The target was an ABC transporter domain-containing protein.

Target sequence: MIKISDLTVKYKNEKAIDSLSLSIEKGKTYAIIGKSGCGKTTLLYTIAGLISNYEGKLEIEGETSLILQNLGLFNWFTVYKNIELGLNKYKFTKKQKEKLVNDVLKELDLLSFKNKYPKELSGGQKQRVAIARTIISNPETLLLDEATSALDSINKEKIQDLLLDIKDKRNNTMILVTHSIEEAVFLGEYIVVMKDGKIHSIINNRYFGDKDIRKKQEYIEICNEVRGKLYD

Starting nanobody sequence: EVQLVESGGGLVQPGRSLTLSCAASGSILQVYPTGWYRQAPGKQRELVAAISLDGIKYADSVKGRFTISRDNAKNSIYLQMNSLRPEDTALYYCARNGDNDPDELYWGQGTQVTVSS

The two are predicted to dock like this:
């Protein structure tokens, strides 16, 4: 459970977030969408604890893990080492870390790349490494900051499918920021439309969880509803 | 535009200490792997220390002597260099990972550190 009450965040005399209230239910996926400059990234970073100079109240249950738009990979570490960093906050023995890292490498089809460096990976593989680092500690809440934005359509859909599978398997709370209507509808159980640092509307996506939804009329209907809210 | 400005370099005697600063504008450093690199005359540029949300890495040659830190309120990183040696003489650069490609770095202009008697 994450509860946000009258949150205000300012930059240079302007409110990036303006008295925003939102409750995030445990085990649900919230997709935050809005135009550039609407405050969605600021909201996500405030939830992640990266922005502490705010007004209002923020209550967060459990640990959060953040996937950045830049993925946050160390260029000087191998795939294995980058993923292992996701365990640094926790008290695991060396042997426990080795098992956890190897298990997540297998889960994400990265085992053959464990000794390679980020520069040797495709964009989709880099994203799988960042996802692996994020999920390895089994956090309560996953935070995603436009993590598929650099990927082509085919690879983006593969990563979206993977995220839904992770959600189904681990039942994490998930909060993602995206500019893509299609991504918000595919991944979001609740789609939060933001405008000017405020919540404009919240759409309950009753078709959430259908892995074939992209082929169905219902997908187009929800996408059009979201588009309408973005531009109304 | 991302801009990184290093400061704090200078001439110091062996065994003394120096603190380097790197202030950023145009982006929040906290969310990127960011670090210090150095280039001695005739040598290739090498990593000295790096910091991210998930951890810190030091080059073996500076472990125990150098400390990297970050001040998020000032959007800056620092390198505390203790027990300086002549071989630490180099041009020191601040660098941040690129926005879409962690292999492309944004570089500062560098600050010279000279360790000599």
């Amino acid at each position: 459970m994450i509860k946000i009450s009258d949150l205000t965040v300012k930059y240079k005399n302007e409110k990036a977030i303006d008295s925003l209230s939102l409750s995030i239910e445990k085990g649900k996926t919230y997709a935050i969408i809005g135009k550039s400059g609407c405050g969605k990234t600021t909201l996500l970073y405030t939830i992640a604890g990266l922005i502490s100079n705010y007004e209002g109240k923020l209550e967060i249950e459990g640990e959060t893990s953040l996937i950045l738009q830049n993925l946050g990979l160390f260029n000087w570490f191998t795939v294995y080492k980058n993923i292992e960093l996701g365990l640094n906050k926790y008290k695991f023995t060396k042997k426990q870390k080795e098992k956890l890292v190897n298990d997540v490498l297998k889960e994400l089809d990265l085992l053959s790349f464990k000794n390679k460096y980020p520069k040797e990976l495709s964009g989709g593989q880099k994203q799988r490494v960042a996802i692996a680092r994020t999920i390895i500690s089994n956090p309560e809440t996953l935070l995603l900051d436009e993590a598929t934005s650099a990927l082509d359509s085919i690879n983006k859909e593969k990563i979206q499918d993977l995220l839904l599978d992770i959600k189904d398997k681990r039942n994490n709370t998930m909060i993602l920021v995206t500019h893509s209507i299609e991504e918000a509808v595919f991944l979001g159980e609740y789609i939060v439309v933001m405008k000017d640092g405020k919540i404009h509307s919240i759409i309950n996506n009753r078709y959430f969880g259908d892995k074939d939804i992209r082929k169905k009329q219902e997908y187009i209907e929800i996408c059009n509803e979201v588009r309408g809210k973005l531009y109304d | 535009e991302v801009q990184l400005v290093e400061s704090g370099g200078g001439l110091v005697q062996p065994g003394r200490s120096l603190t380097l600063s790197c202030a950023a504008s145009g982006s929040i450093l906290q969310v990127y792997p960011t670090g210090w690199y150095r280039q001695a005359p005739g040598k290739q540029r090498e990593l000295v220390a790096a910091i991210s949300l998930d951890g810190i890495k030091y080059a073996d040659s500076v472990k125990g002597r150098f400390t990297i830190s970050r001040d998020n309120a000032k959007n800056s990183i620092y390198l505390q260099m203790n027990s300086l040696r002549p071989e630490d003489t180099a041009l020191y650069y601040c660098a941040r990972n690129g926005d879409n490609d962690p292999d492309e770095l944004y570089w500062g202009q560098g600050t010279q550190v000279t360790v000599s008697s």

Every structure and binding outcome described here was predicted by computation, and none was measured.

## Positions 32, 98 and 102

The first mutant changed the nanobody's tyrosine 32 to serine, glycine 98 to tyrosine and proline 102 to glutamine, and predicted affinity fell sharply relative to its parent, the starting design. Tyr32 in CDR1 had rested against target Asn70, which Gly98 in CDR3 only grazed. Pro102 had touched target Lys126 and made a backbone hydrogen bond to target Asn75. The mutant could not be placed reliably on the target, and no single mutation could be blamed.

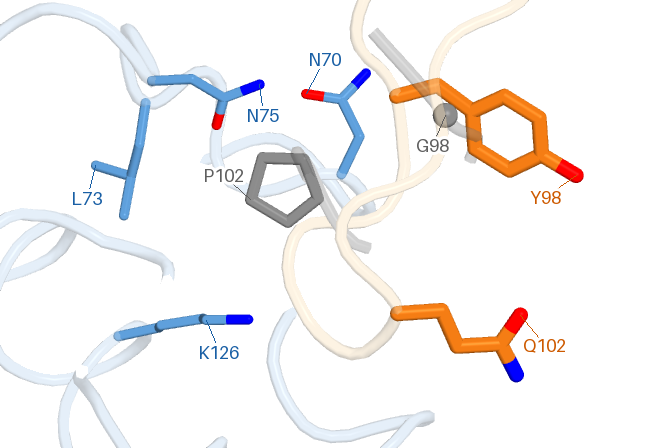
Proline 102 to glutamine and glycine 98 to tyrosine are overlaid on the parent's pose, with old side chains gray, new ones orange, and target Asn70, Leu73, Asn75 and Lys126 blue. Each close-up shows one of several predicted models, with close polar atoms joined by dashes; only those that persist from model to model count as bonds in the text.

## Position 103

Mutating aspartate 103 to leucine left predicted affinity essentially unchanged, and the parent was retained. This CDR3 aspartate had lain against target Lys119 and hydrogen-bonded to its backbone. Leucine lost the bond but touched both Lys119 and target Asn75, so added packing may have offset the loss.

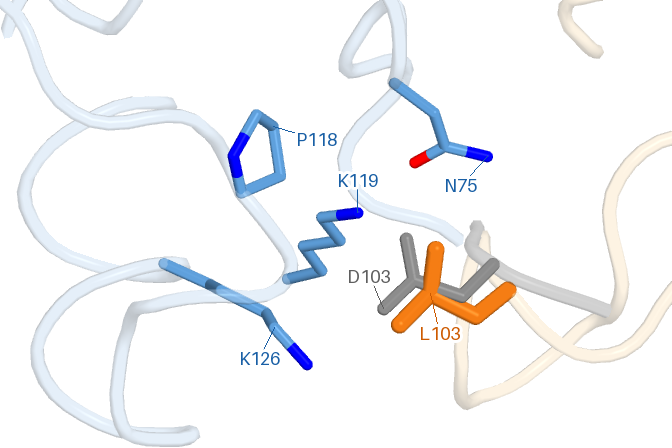
Aspartate 103 to leucine is shown with target Asn75, Pro118, Lys119 and Lys126.

## Position 32

Predicted affinity fell steeply on changing tyrosine 32 to asparagine. The tyrosine had packed against target Asn70, and without it no dependable binding arrangement emerged. A small amide probably could not replace the broad surface of the ring.

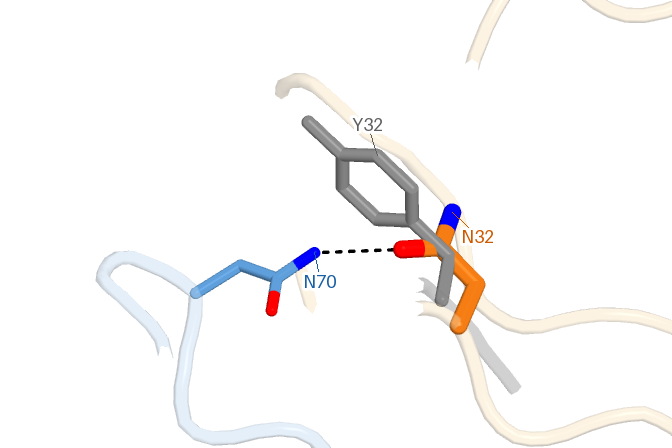
Tyrosine 32 to asparagine is shown beside target Asn70.

## Position 97

The mutation of asparagine 97 to aspartate caused a large fall in predicted affinity. Asn97, in CDR3, had hydrogen-bonded to the backbone of target Leu73, whereas the mutant's placement was uncertain. Aspartate is similar in shape but is charged and lacks the amide's hydrogen-bond donor, and either difference may have mattered beside the target backbone.

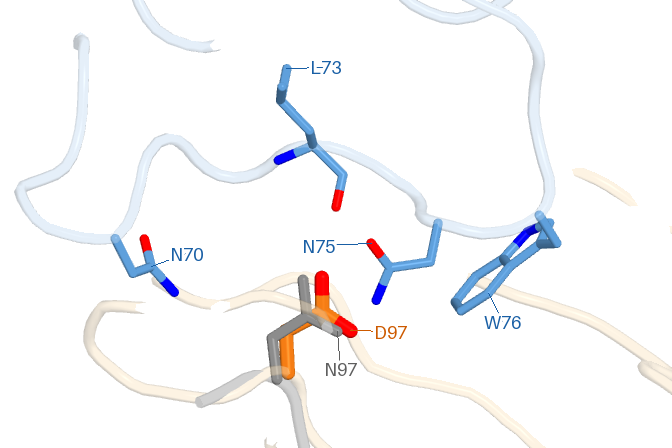
Asparagine 97 to aspartate is shown with target Asn70, Leu73, Asn75 and Trp76.

## Position 31

Changing valine 31 to tryptophan made predicted affinity fall far below the parent's. Val31 had nestled against target Tyr45 and Leu68 while forming a backbone hydrogen bond to target Asn70. No convincing complex was obtained, perhaps because the indole was too large for this hydrophobic site.

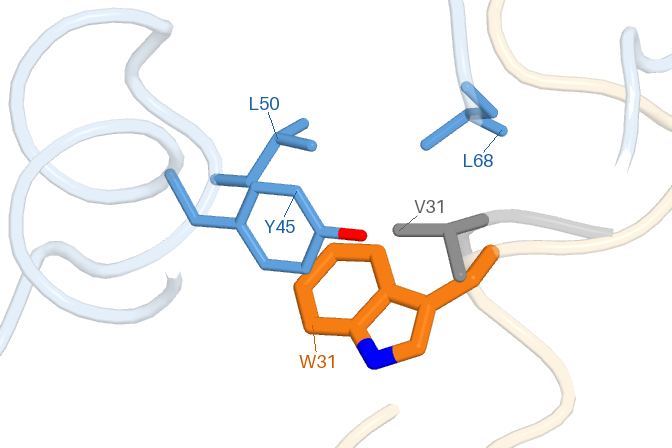
Valine 31 to tryptophan is shown with target Tyr45, Leu50 and Leu68.

## Positions 31, 33 and 54

This mutant combined valine 31 to leucine, proline 33 to serine and aspartate 54 to serine, and its predicted affinity fell heavily. Besides the Val31 contacts, the parent had Pro33 against target Gly72 and Phe74. Its Asp54, in CDR2, touched target Leu85, formed a salt bridge with target Arg133 and made a backbone hydrogen bond to target Asn88. The mutant had no trustworthy pose, and the three effects could not be separated.

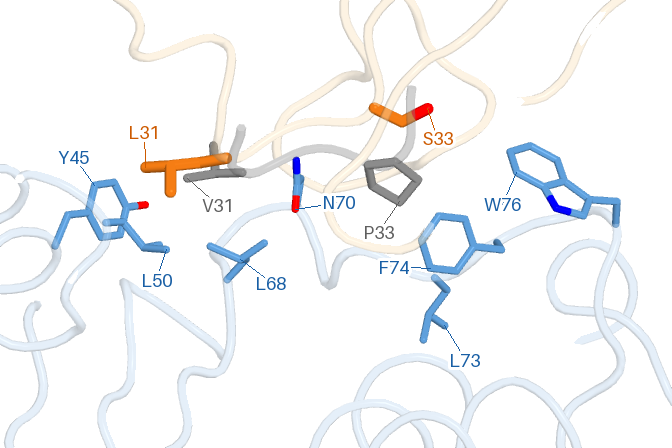
Valine 31 to leucine and proline 33 to serine are shown near target Tyr45, Leu68, Asn70 and Phe74.

## Position 54

With the mutation of aspartate 54 to tyrosine, predicted affinity rose, and this mutant became the parent. Tyrosine replaced the salt bridge to target Arg133 with packing, kept the contacts with target Leu85 and Asn88, and added a hydrogen bond to the backbone of target Leu66. Elsewhere, nanobody Lys57 lost contact with target Trp76. An aromatic ring can lie against both leucine and arginine, which apparently suited this site better than a negative charge.

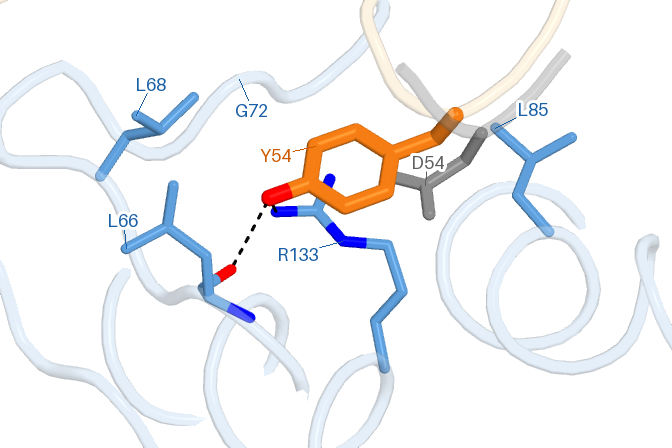
Aspartate 54 to tyrosine is shown among target Leu66, Leu68, Gly72, Leu85 and Arg133.

## Positions 54, 100 and 103

Tyrosine 54 to tryptophan, asparagine 100 to tyrosine and aspartate 103 to leucine were introduced together. Predicted affinity rose, and all three were carried forward.

Trp54 gave up the bond to target Leu66 but reached target Leu68 and Gly72, while retaining Leu85, Asn88 and Arg133. Tyr100 preserved the asparagine's hydrogen bond to target Gln69 and contact with target Ala150, and also packed against Gln69. Leu103 stayed on target Lys119 and gained target Asn75, losing the salt bridge that aspartate made to target Lys126 in this parent. The indole's wider coverage was a plausible source of the gain, although its contribution was not isolated.

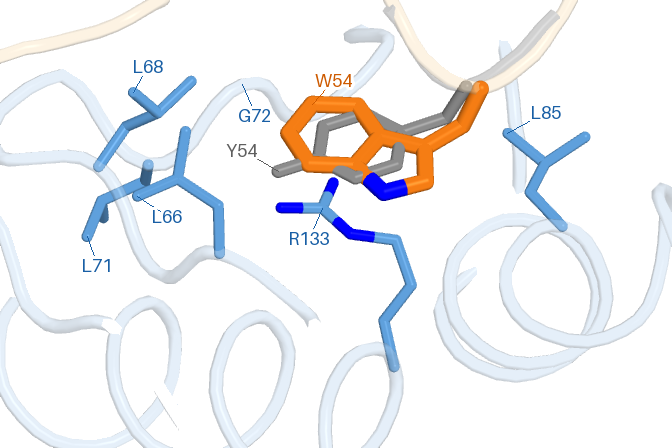
Tyrosine 54 to tryptophan is shown among target Leu66, Leu68, Gly72, Leu85 and Arg133.

## Positions 33, 55 and 57

Combining proline 33 to leucine, glycine 55 to valine and lysine 57 to glycine produced a steep fall in predicted affinity. Leu33 kept target Phe74 but lost target Gly72. Val55 packed against target Phe74 and Leu85, where glycine had made little contact, and Gly57 gave up the lysine's contact with target Phe77. Framework Tyr37 also parted from target Trp76, and CDR3 contacts shifted, suggesting a disturbance beyond the mutated sites.

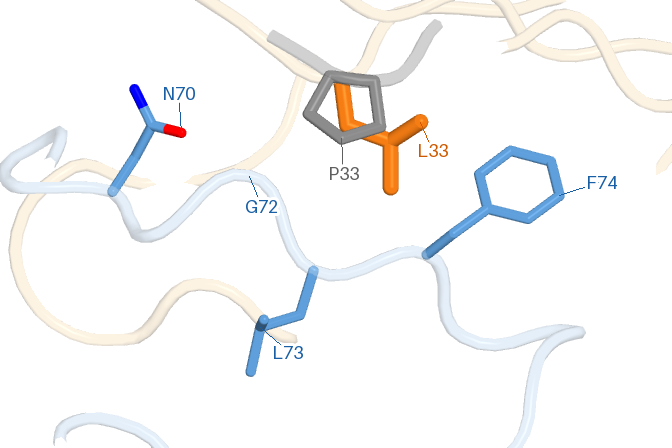
Proline 33 to leucine is shown with target Asn70, Gly72, Leu73 and Phe74.

## Position 33

Changing proline 33 to valine brought a rise in predicted affinity and gave a new parent. Valine maintained the contacts with target Gly72 and Phe74 and added target Trp76. Nanobody Lys57 gained target Phe74, and the hydrogen bond from nanobody Asn97 moved from the backbone of target Leu73 to that of Asn70. A compact, branched side chain seemed to fit this aromatic patch well.

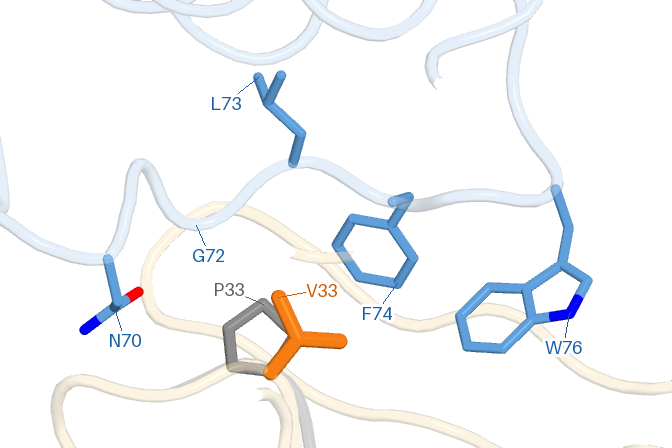
Proline 33 to valine is shown with target Gly72, Phe74 and Trp76.

## Positions 30, 52 and 103

For the mutant bearing glutamine 30 to tryptophan, serine 52 to tyrosine and leucine 103 to glutamate, predicted affinity fell sharply. Trp30 added target Tyr45 to the existing Leu50 contact, while Glu103 kept target Lys119 but lost Asn75. Tyr52 extended from target Phe74 onto Leu68 and Gly72, both of which nanobody Trp54 relinquished, and nanobody Asn97 lost its hydrogen bond. Tyr52 may have displaced Trp54, but it was never tested alone.

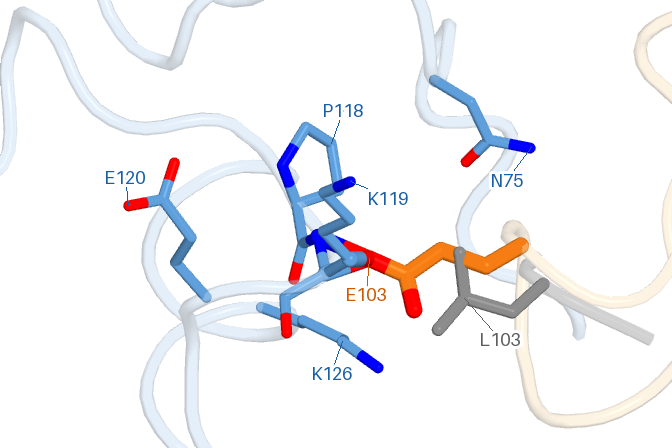
Leucine 103 to glutamate is shown with target Asn75, Lys119, Glu120 and Lys126.

## Position 32 revisited

Predicted affinity fell with the mutation of tyrosine 32 to glutamate, which was discarded. Glutamate hydrogen-bonded to target Asn70 instead of packing against it, and nanobody Asn97 lost its bond to that residue's backbone. As with asparagine, a polar side chain appeared to be a poor substitute for the ring.

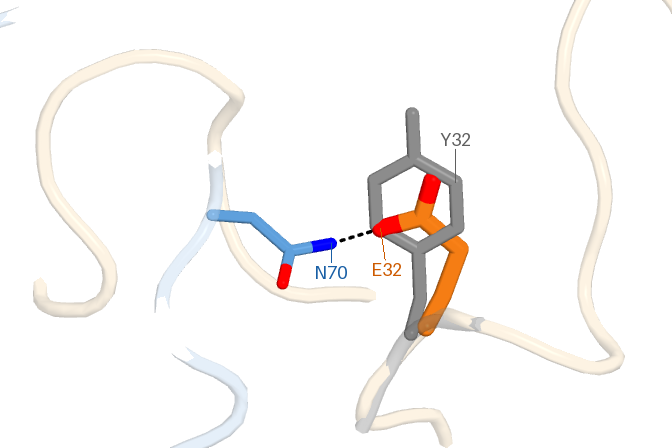
Tyrosine 32 to glutamate is shown beside target Asn70.

## Position 103 revisited

On reverting leucine 103 to aspartate, predicted affinity held roughly steady, so leucine remained. Packing against target Asn75 and Lys119 gave way to a hydrogen bond with Asn75 and a salt bridge with target Lys126. As in the earlier exchange, polar and nonpolar contacts seemed about equally useful here.

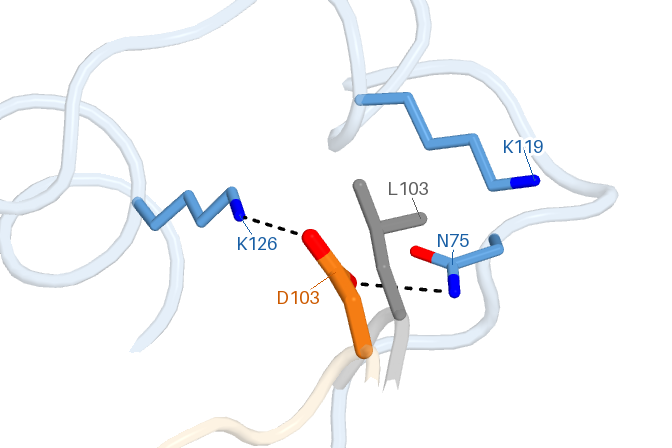
Leucine 103 to aspartate is shown with target Asn75, Lys119 and Lys126.

## Position 101

Mutating aspartate 101 to arginine made little difference to predicted affinity, and the parent was kept. Asp101 had paired with target Lys126 in the starting design but had no persistent target contact in this parent. Arginine made none either, which probably explained why the charge reversal was tolerated.

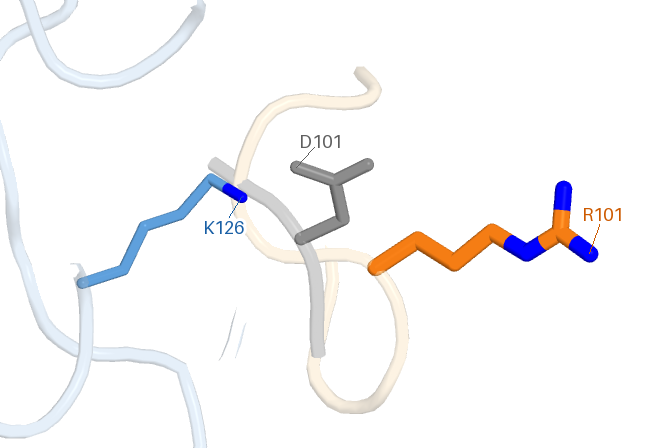
Aspartate 101 to arginine is shown with target Lys126.

## Position 50

The change of alanine 50 to isoleucine led to a large fall in predicted affinity. Ala50, in CDR2, had sat against target Phe74 and Trp76, and the mutant could not be positioned with any certainty. Those rings may have left room for little more than a methyl group.

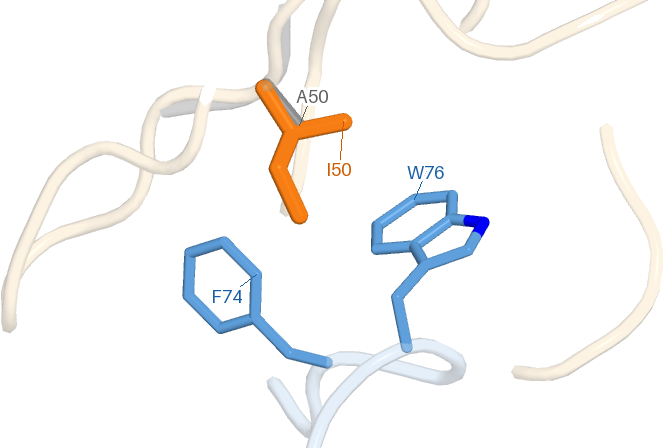
Alanine 50 to isoleucine is overlaid on the parent's pose beside target Phe74 and Trp76.

## The resulting design

The best design carried proline 33 to valine, aspartate 54 to tryptophan, asparagine 100 to tyrosine and aspartate 103 to leucine. Its predicted affinity had risen far above that of the starting nanobody, and its interface was modelled with confidence.

Final sequence: EVQLVESGGGLVQPGRSLTLSCAASGSILQVYVTGWYRQAPGKQRELVAAISLWGIKYADSVKGRFTISRDNAKNSIYLQMNSLRPEDTALYYCARNGDYDPLELYWGQGTQVTVSS

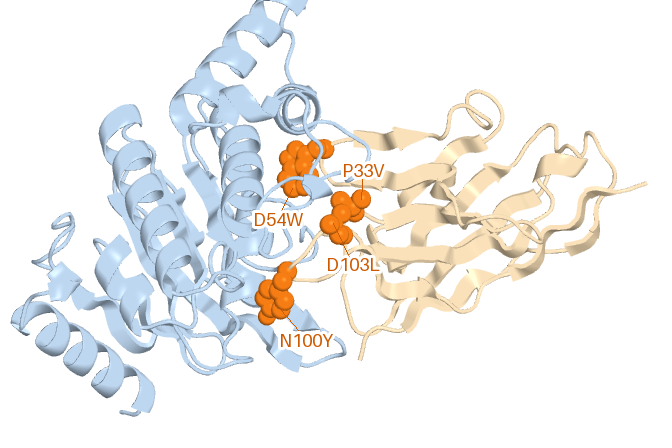
The final complex is shown with the target pale blue, the nanobody pale orange and the mutated side chains as orange spheres.

The predictions favored closely fitted hydrophobic packing. Nanobody position 54 did best with a large aromatic side chain against target Leu85 and Arg133, tryptophan also covering target Leu68 and Gly72. Target Phe74 and Trp76 were best met by the nanobody's compact Val33 and Ala50, supported by its Tyr37, Leu47, Ser52 and Lys57. Around target Asn70, the models preferred the nanobody's small Val31, aromatic Tyr32 and neutral, hydrogen-bonding Asn97. Position 101 accepted either charge, and position 103 either leucine or aspartate.

The predictions argued against extra bulk at nanobody positions 31 and 50, loss of the ring at 32 and aspartate at 97. Larger residues at 33 and 52 were also suspect, though only on the evidence of combined mutations.